The target was a DUF86 domain-containing protein from Methanobrevibacter.

Target sequence: MNEKDKKTVESIIFYCNRMQAHVNRFGDDKGIYLSDIQFQDACSSVIINIGEFVGRLSDEFKSEYPDIPWSKIICMRNIHAHNYESVIDEIIWETIQEDIPYLKQYLENVLNE

The site was mostly helical, spanning target Ile50, Trp70 to Met76 and Ile91 to Leu103, with a loop from Pro66 to Pro69. It mixed hydrophobic side chains with charged, mainly acidic ones. The binder was a 123-residue nanobody, numbered sequentially rather than by an antibody scheme.

Starting sequence: AVQLQASGGGFVQPGGSLRLSCAASGFGWLPNTMGWFRQAPGKEREFVSAINLDDGTTYYADSVKGRFTISRDNSKNTVYLQMNSLRAEDTATYYCAASYGSGPISASDVRYWGQGTQVTVSS

In silico complex, binder last:
Amino acid sequence: MNEKDKKTVESIIFYCNRMQAHVNRFGDDKGIYLSDIQFQDACSSVIINIGEFVGRLSDEFKSEYPDIPWSKIICMRNIHAHNYESVIDEIIWETIQEDIPYLKQYLENVLNE
Amino acid sequence: AVQLQASGGGFVQPGGSLRLSCAASGFGWLPNTMGWFRQAPGKEREFVSAINLDDGTTYYADSVKGRFTISRDNSKNTVYLQMNSLRAEDTATYYCAASYGSGPISASDVRYWGQGTQVTVSS
């Protein structure tokens, strides 16, 4: 793994941790998330940043790790950045609860290879 | 919560065809692989087929290769299993499955299971 991709992976992990920090601050509850626009906006910022750094990963890196749907991560960022009225909050909550912790652990394992 | 809804099972004569559907809802980024397992009475659940939802790569158990075709419609979050040239040994309950990883799915790697749909092939 080249040094640029390594630093990019570290940045993605940083934002995965920031998502957990938002959940801890606002409350780990779907009902709170669905009714609190400030919580939603904080999480949207994280989704956008994760997608930005995924976009900086080399094609070689992405092809080496096909378990992660890199294009879907970028697509979700584009919706949040350019087409926010199309965001489905229940899907974002699933992403926060299941997919982001999985991505974090996956990339931590990659750094330790 | 992710839900997988399987349908399309039924009764068919040997040599016949059936098409199974599995509609998914509630997915975020992951899971990125969907597929099918089957379980005949008294047997363990076995892998049938899988498709990577991102790049479309397909995987088949040797026992179904050439007879079954898995496909996807990402706009409907649905995968299909076209089962042709059905045999009595294809009789089983078929389960839709979703996994975070890629490649052929081990049952232990399945994150979400659907309800089963019965396929019966009888002469």

All structures and effects described here were computed predictions, and none was tested experimentally. Each round compared one swap with the template, the best design up to that point.

## Round 1: Trp29Tyr

Binder Trp29, in CDR1, lay against target Ile50, Ile73, Met76, Thr95, Asp99, Ile100 and Leu103, with its backbone hydrogen-bonded to Asp99. In predicted binding, the Trp29Tyr variant fell far short of the template. It could not be placed reliably on the target. Tyrosine's smaller ring and polar hydroxyl probably suited this largely hydrophobic pocket poorly.

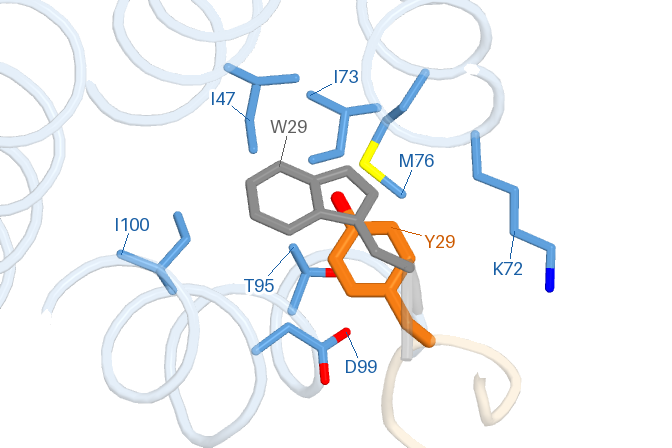
Trp29Tyr overlaid on the template's pose, with the old side chain gray, the new one orange and target residues, including Ile73, Met76 and Ile100, blue. Throughout, dashed lines are the polar contacts of just the one model drawn; the text counts only contacts that most of the models share.

## Round 2: Phe27Arg

Binder Phe27, in CDR1, only grazed target Ile91. Placed in the template, Phe27Arg shifted modelled binding sharply for the worse. No dependable pose emerged, perhaps because a charged side chain was unwelcome beside that nonpolar residue.

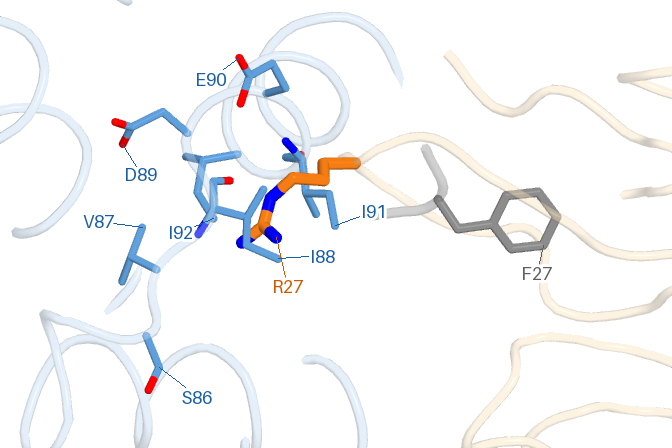
Phe27Arg overlaid on the template's pose, near target Ser86 to Ile92.

## Round 3: Tyr112Asn

In CDR3, binder Tyr112 hydrogen-bonded to target Glu94. Compared with the template, Tyr112Asn was predicted to reduce affinity. Asparagine held no steady contact, probably being too short to reach. Binder Arg111 also traded its salt bridge with target Glu98 for bridges to Glu94 and Asp99.

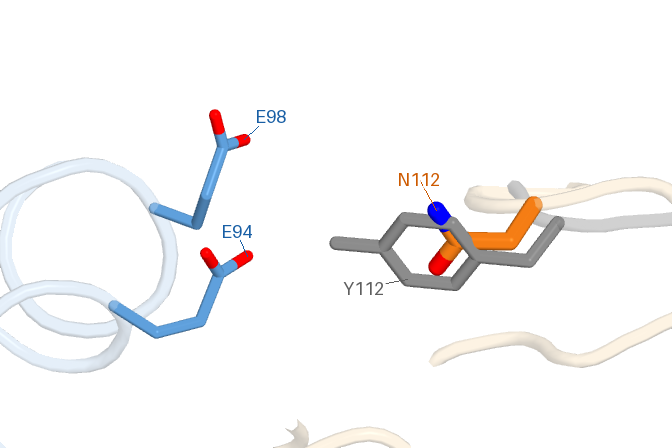
Tyr112Asn with target Glu94 and Glu98.

## Round 4: Asn32Lys

Binder Asn32, in CDR1, hydrogen-bonded to the backbone of target Asp67 and rested on Pro69. The Asn32Lys variant underperformed the template in computed binding. Its placement was uncertain. Lysine was likely too long to reproduce the close hydrogen bond to the target loop.

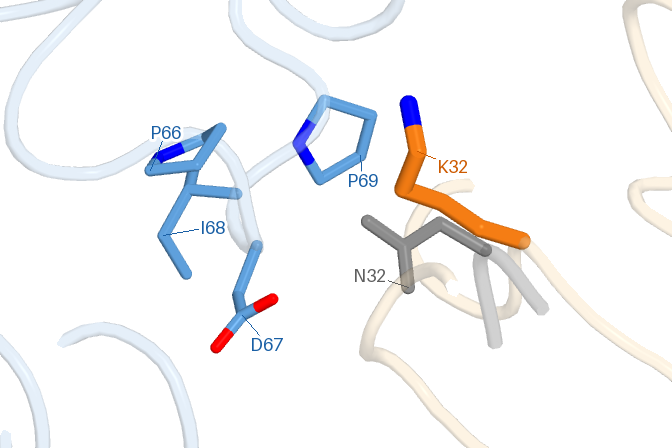
Asn32Lys with target Pro66 to Pro69.

## Round 5: Tyr100Leu

Binder Tyr100, in CDR3, leaned on target Tyr102. Introducing Tyr100Leu shifted predicted binding favorably, and the variant became the template. Leucine kept the Tyr102 contact, while binder Arg111 gained a salt bridge to target Asp99. A smaller hydrophobic side chain may have let CDR3 settle closer to the acidic helix.

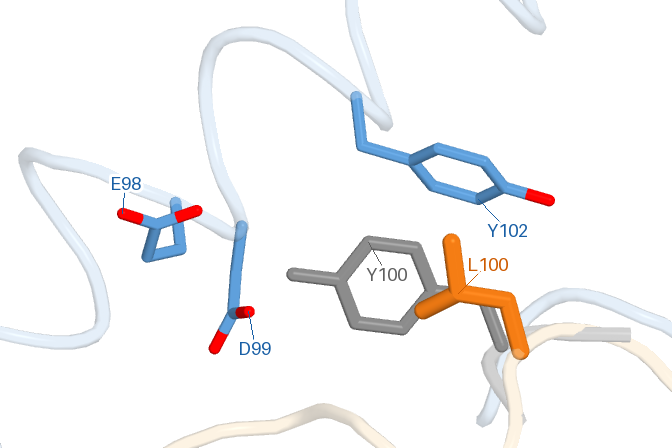
Tyr100Leu with target Glu98, Asp99 and Tyr102.

## Round 6: Asn32Arg

Binder Asn32 still met target Pro69 and the backbone of Asp67. Relative to the new template, Asn32Arg was predicted to reduce affinity greatly. No reliable pose was found. Arginine's bulk probably outweighed any attraction to the acidic Asp67.

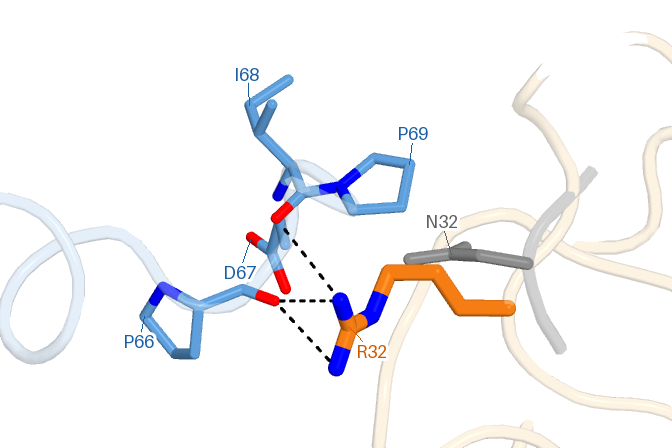
Asn32Arg with target Pro66 to Pro69.

## Round 7: Asn32Tyr

This swap put an aromatic ring in place of binder Asn32, beside target Asp67 and Pro69. The Asn32Tyr variant's modelled binding trailed the template's by a wide margin. Its pose was unresolved. Since neutral tyrosine lost along with lysine and arginine, size and hydrogen-bond geometry seemed a better explanation than charge.

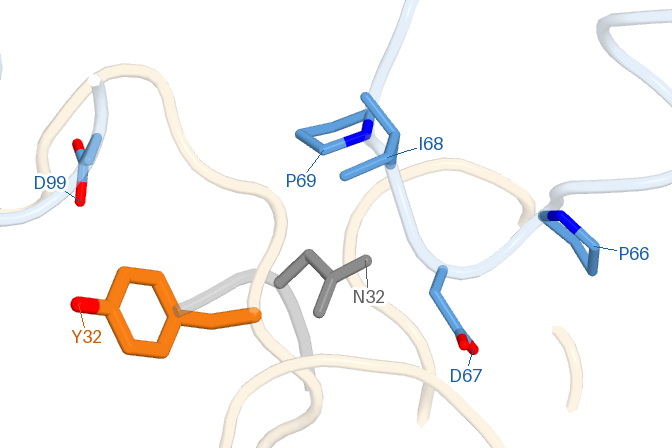
Asn32Tyr overlaid on the template's pose, near target Pro66 to Pro69 and Asp99.

## Round 8: Pro31Leu

Binder Pro31, in CDR1, made only glancing contact with target Lys72. Pro31Leu moved predicted binding in a favorable direction and was carried forward. The pose shifted, and the Leu31 backbone hydrogen-bonded to Lys72. Binder Trp29 gained a hydrogen bond to the Lys72 backbone and packing against target Lys72 and Ile79, while giving up packing against Ile50, Ile73 and Asp99. Proline restricts the backbone and lacks an amide hydrogen, so replacing it may have freed the loop to form these bonds.

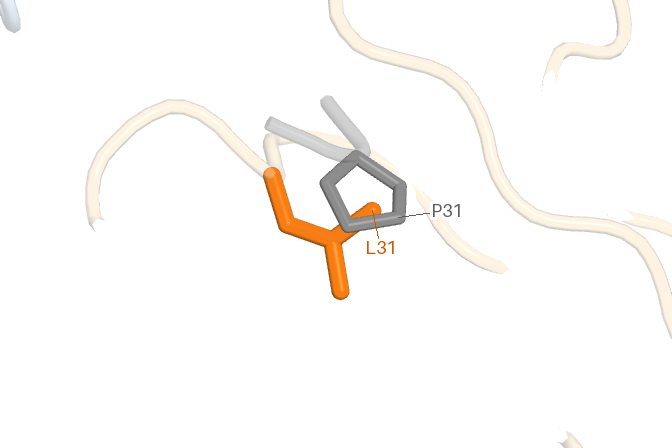
Pro31Leu, with no target residue near enough to be drawn.

## Round 9: Leu30Lys

Binder Leu30, in CDR1, sat among target Pro69, Lys72, Ile73 and Asp99, with its backbone bonded to Asp99. Against the template, Leu30Lys was expected to weaken affinity severely. The variant had no trustworthy pose. Burying a positive charge near Ile73 and Lys72 was probably costly.

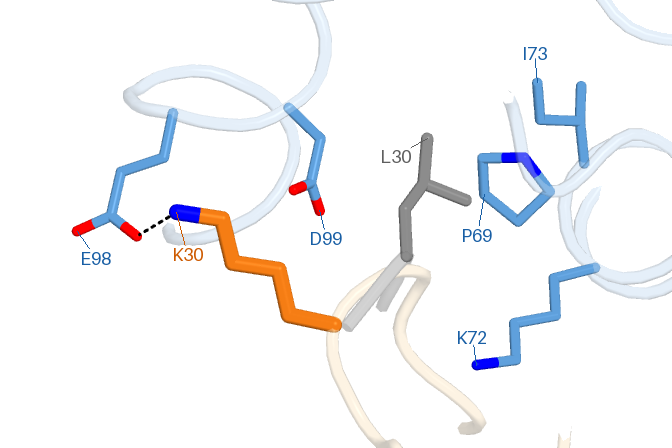
Leu30Lys with target Pro69, Lys72, Ile73 and Asp99.

## Round 10: Trp29Asn

Binder Trp29 now touched target Lys72, Met76, Ile79 and Thr95, with hydrogen bonds to Lys72, Thr95 and Asp99. The Trp29Asn variant greatly underperformed the template in predicted binding. As with tyrosine, its placement was unreliable, suggesting that the position needed tryptophan's broad ring.

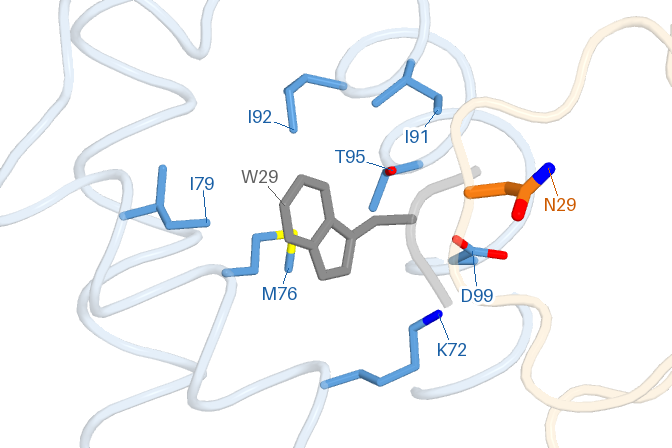
Trp29Asn overlaid on the template's pose, near target Lys72, Met76, Ile79 and Thr95.

## Round 11: Leu30Trp

Binder Leu30 remained against target Pro69, Lys72, Ile73 and Asp99. Placed in the template, Leu30Trp shifted computed binding unfavorably. Tryptophan kept those contacts and also reached target Met76, Thr95, Ile100 and Leu103. However, binder Trp29 lost its packing against Lys72 and Thr95 and its hydrogen bond to the Lys72 backbone. The adjacent tryptophans may have competed for one pocket.

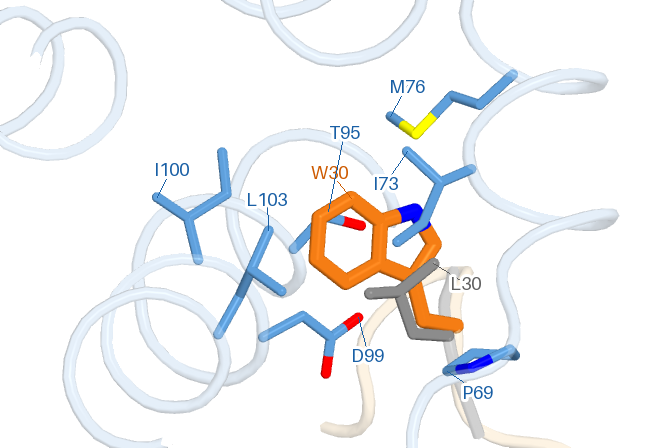
Leu30Trp with target Pro69, Ile73, Met76, Ile100 and Leu103.

## Round 12: Asp54Ile

In CDR2, binder Asp54 lay against target Lys72 and formed a salt bridge with it. Asp54Ile was predicted to lower affinity relative to the template. Isoleucine still touched Lys72 but could not pair with its charge, a likely cause of the decline. Binder Asn32 also lost packing against target Pro69 and Lys72, and binder Tyr112 lost a hydrogen bond to target Glu98.

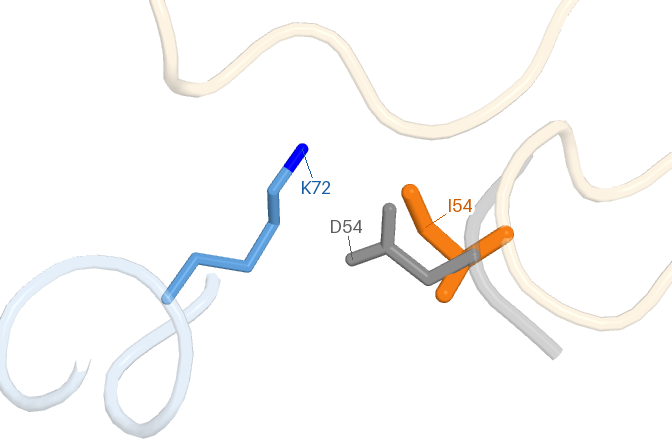
Asp54Ile with target Lys72.

## Round 13: Gly26Ser

Binder Gly26, in CDR1, just brushed target Glu94 and Glu98. Modelled binding of the Gly26Ser variant fell well below the template's, a large loss. No dependable pose emerged, and such faint contacts did not explain the result. The loop may have needed a backbone shape that glycine adopts more easily.

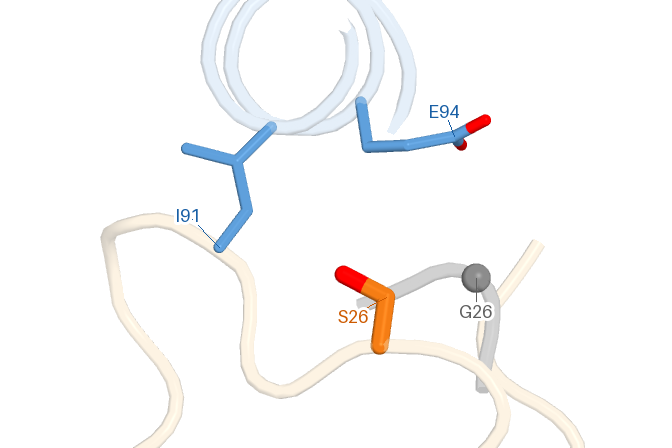
Gly26Ser overlaid on the template's pose, near target Ile91 and Glu94.

## Round 14: Gly28Gln

Binder Gly28, in CDR1, skimmed target Ile91, Glu94, Thr95 and Asp99. Gly28Gln shifted predicted binding for the better and joined the template. Glutamine lay against Asp99 and hydrogen-bonded to it, while its backbone bonded to target Lys72.

The pose moved as well. Binder Ala1 gained a backbone hydrogen bond to target Glu94, and binder Phe27 reached target Met76. Binder Trp29 regained target Ile73 but lost its packing against Lys72 and Ile79 and its backbone bond to Thr95. A neutral hydrogen-bond donor probably suited Asp99, though the rearrangement may also have contributed.

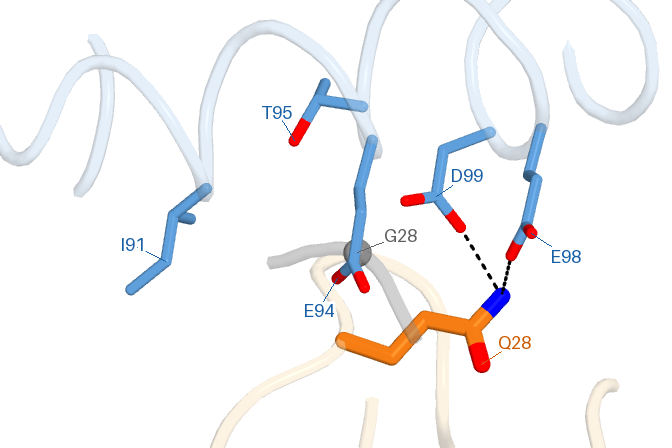
Gly28Gln with target Ile91, Glu94, Thr95, Glu98 and Asp99.

## Round 15: Gly101Arg

Binder Gly101, in CDR3, scarcely met target Asp67 and Tyr102. Compared with the template, Gly101Arg was predicted to cut affinity sharply. Arginine formed a salt bridge with Asp67, but binder Gln28 lost its backbone bond to target Lys72, and binder Leu30 left target Tyr102 and Leu103. Making room for arginine apparently disturbed more valuable CDR1 contacts.

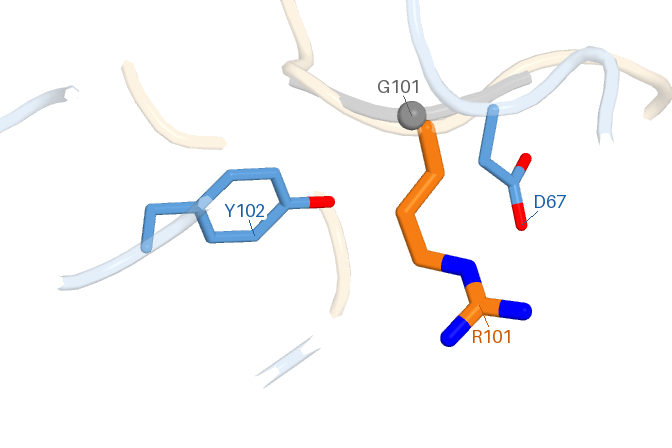
Gly101Arg with target Asp67 and Tyr102.

## Round 16: Ser102Lys

The backbone of binder Ser102, in CDR3, hydrogen-bonded to target Asp67. The Ser102Lys variant lagged far behind the template in computed binding. It could not be positioned with confidence. A long side chain may have crowded the target loop despite its complementary charge.

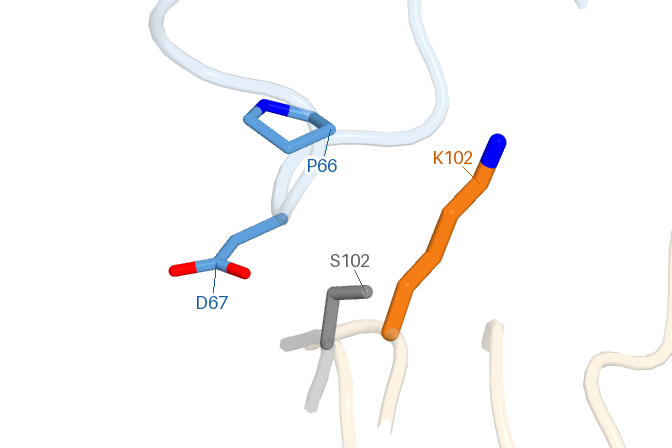
Ser102Lys with target Pro66 and Asp67.

## Round 17: Gln28Arg

Binder Gln28 engaged target Asp99 through its side chain and Lys72 through its backbone. Placed in the template, Gln28Arg made predicted binding much worse. The pose was left uncertain. Arginine was perhaps too large for the space that glutamine filled, or was repelled by Lys72.

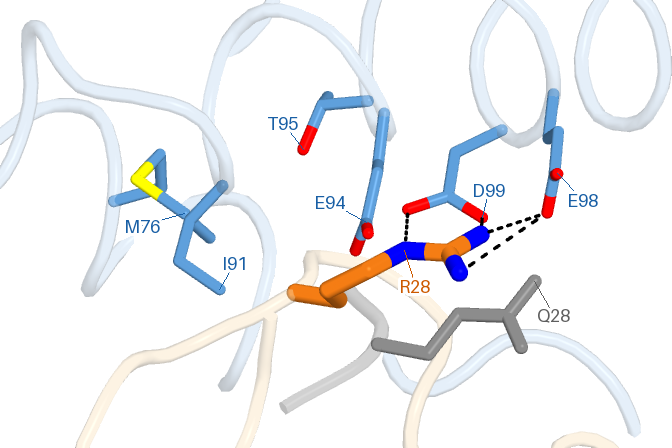
Gln28Arg with target Met76, Glu94, Thr95, Glu98 and Asp99.

## Round 18: Asp54Arg

Binder Asp54 now rested on target Pro69 and hydrogen-bonded to Ser71. Against the template, Asp54Arg was expected to reduce affinity greatly. No reliable pose was obtained. Together with the isoleucine result, this suggested a preference for a short acidic residue near target Ser71 and the positively charged Lys72.

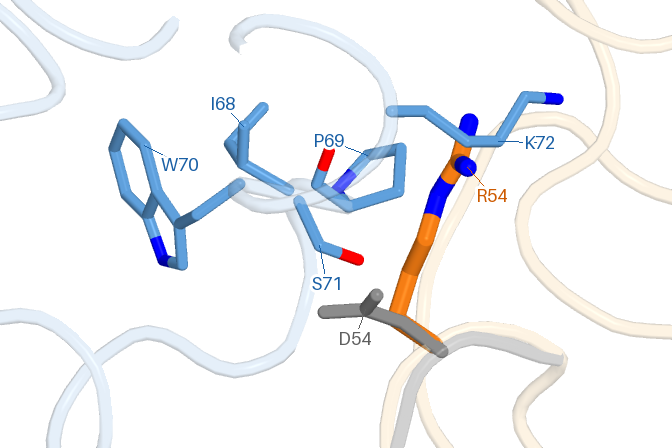
Asp54Arg overlaid on the template's pose, near target Ile68 to Lys72.

## The best design

The best design combined Tyr100Leu, Pro31Leu and Gly28Gln. Its predicted binding was far better than that of the starting nanobody, and its interface was modelled with confidence.

Final sequence: AVQLQASGGGFVQPGGSLRLSCAASGFQWLLNTMGWFRQAPGKEREFVSAINLDDGTTYYADSVKGRFTISRDNSKNTVYLQMNSLRAEDTATYYCAASLGSGPISASDVRYWGQGTQVTVSS

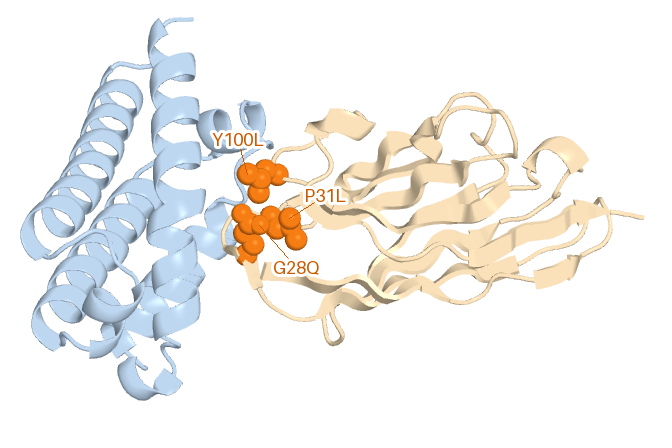
The whole final complex, with the target pale blue, the binder pale orange and the side chains that differ from the start as orange spheres.

## What the predictions favored

CDR1 carried most of the modelled interface. The predictions favored tryptophan at binder position 29, against target Ile73, Met76 and Ile100, and the smaller leucine at 30, against target Pro69, Tyr102 and Leu103. Both backbones hydrogen-bonded to target Asp99. Around this pair, the preferred binder residues were glycine at 26, phenylalanine at 27, neutral glutamine at 28, leucine over proline at 31, and compact asparagine at 32 to bond with the target loop's backbone.

Elsewhere on the binder, the predictions favored acidic Asp54 near target Ser71 and Lys72, leucine at 100 against target Tyr102, small residues at 101 and 102, and tyrosine over asparagine at 112.

They disfavored shrinking binder Trp29 or enlarging binder Gly26, Leu30 or Asn32. Despite the site's acidic residues, every lysine or arginine introduced lowered predicted binding, so close fit and well-placed hydrogen bonds appeared to matter more than added positive charge.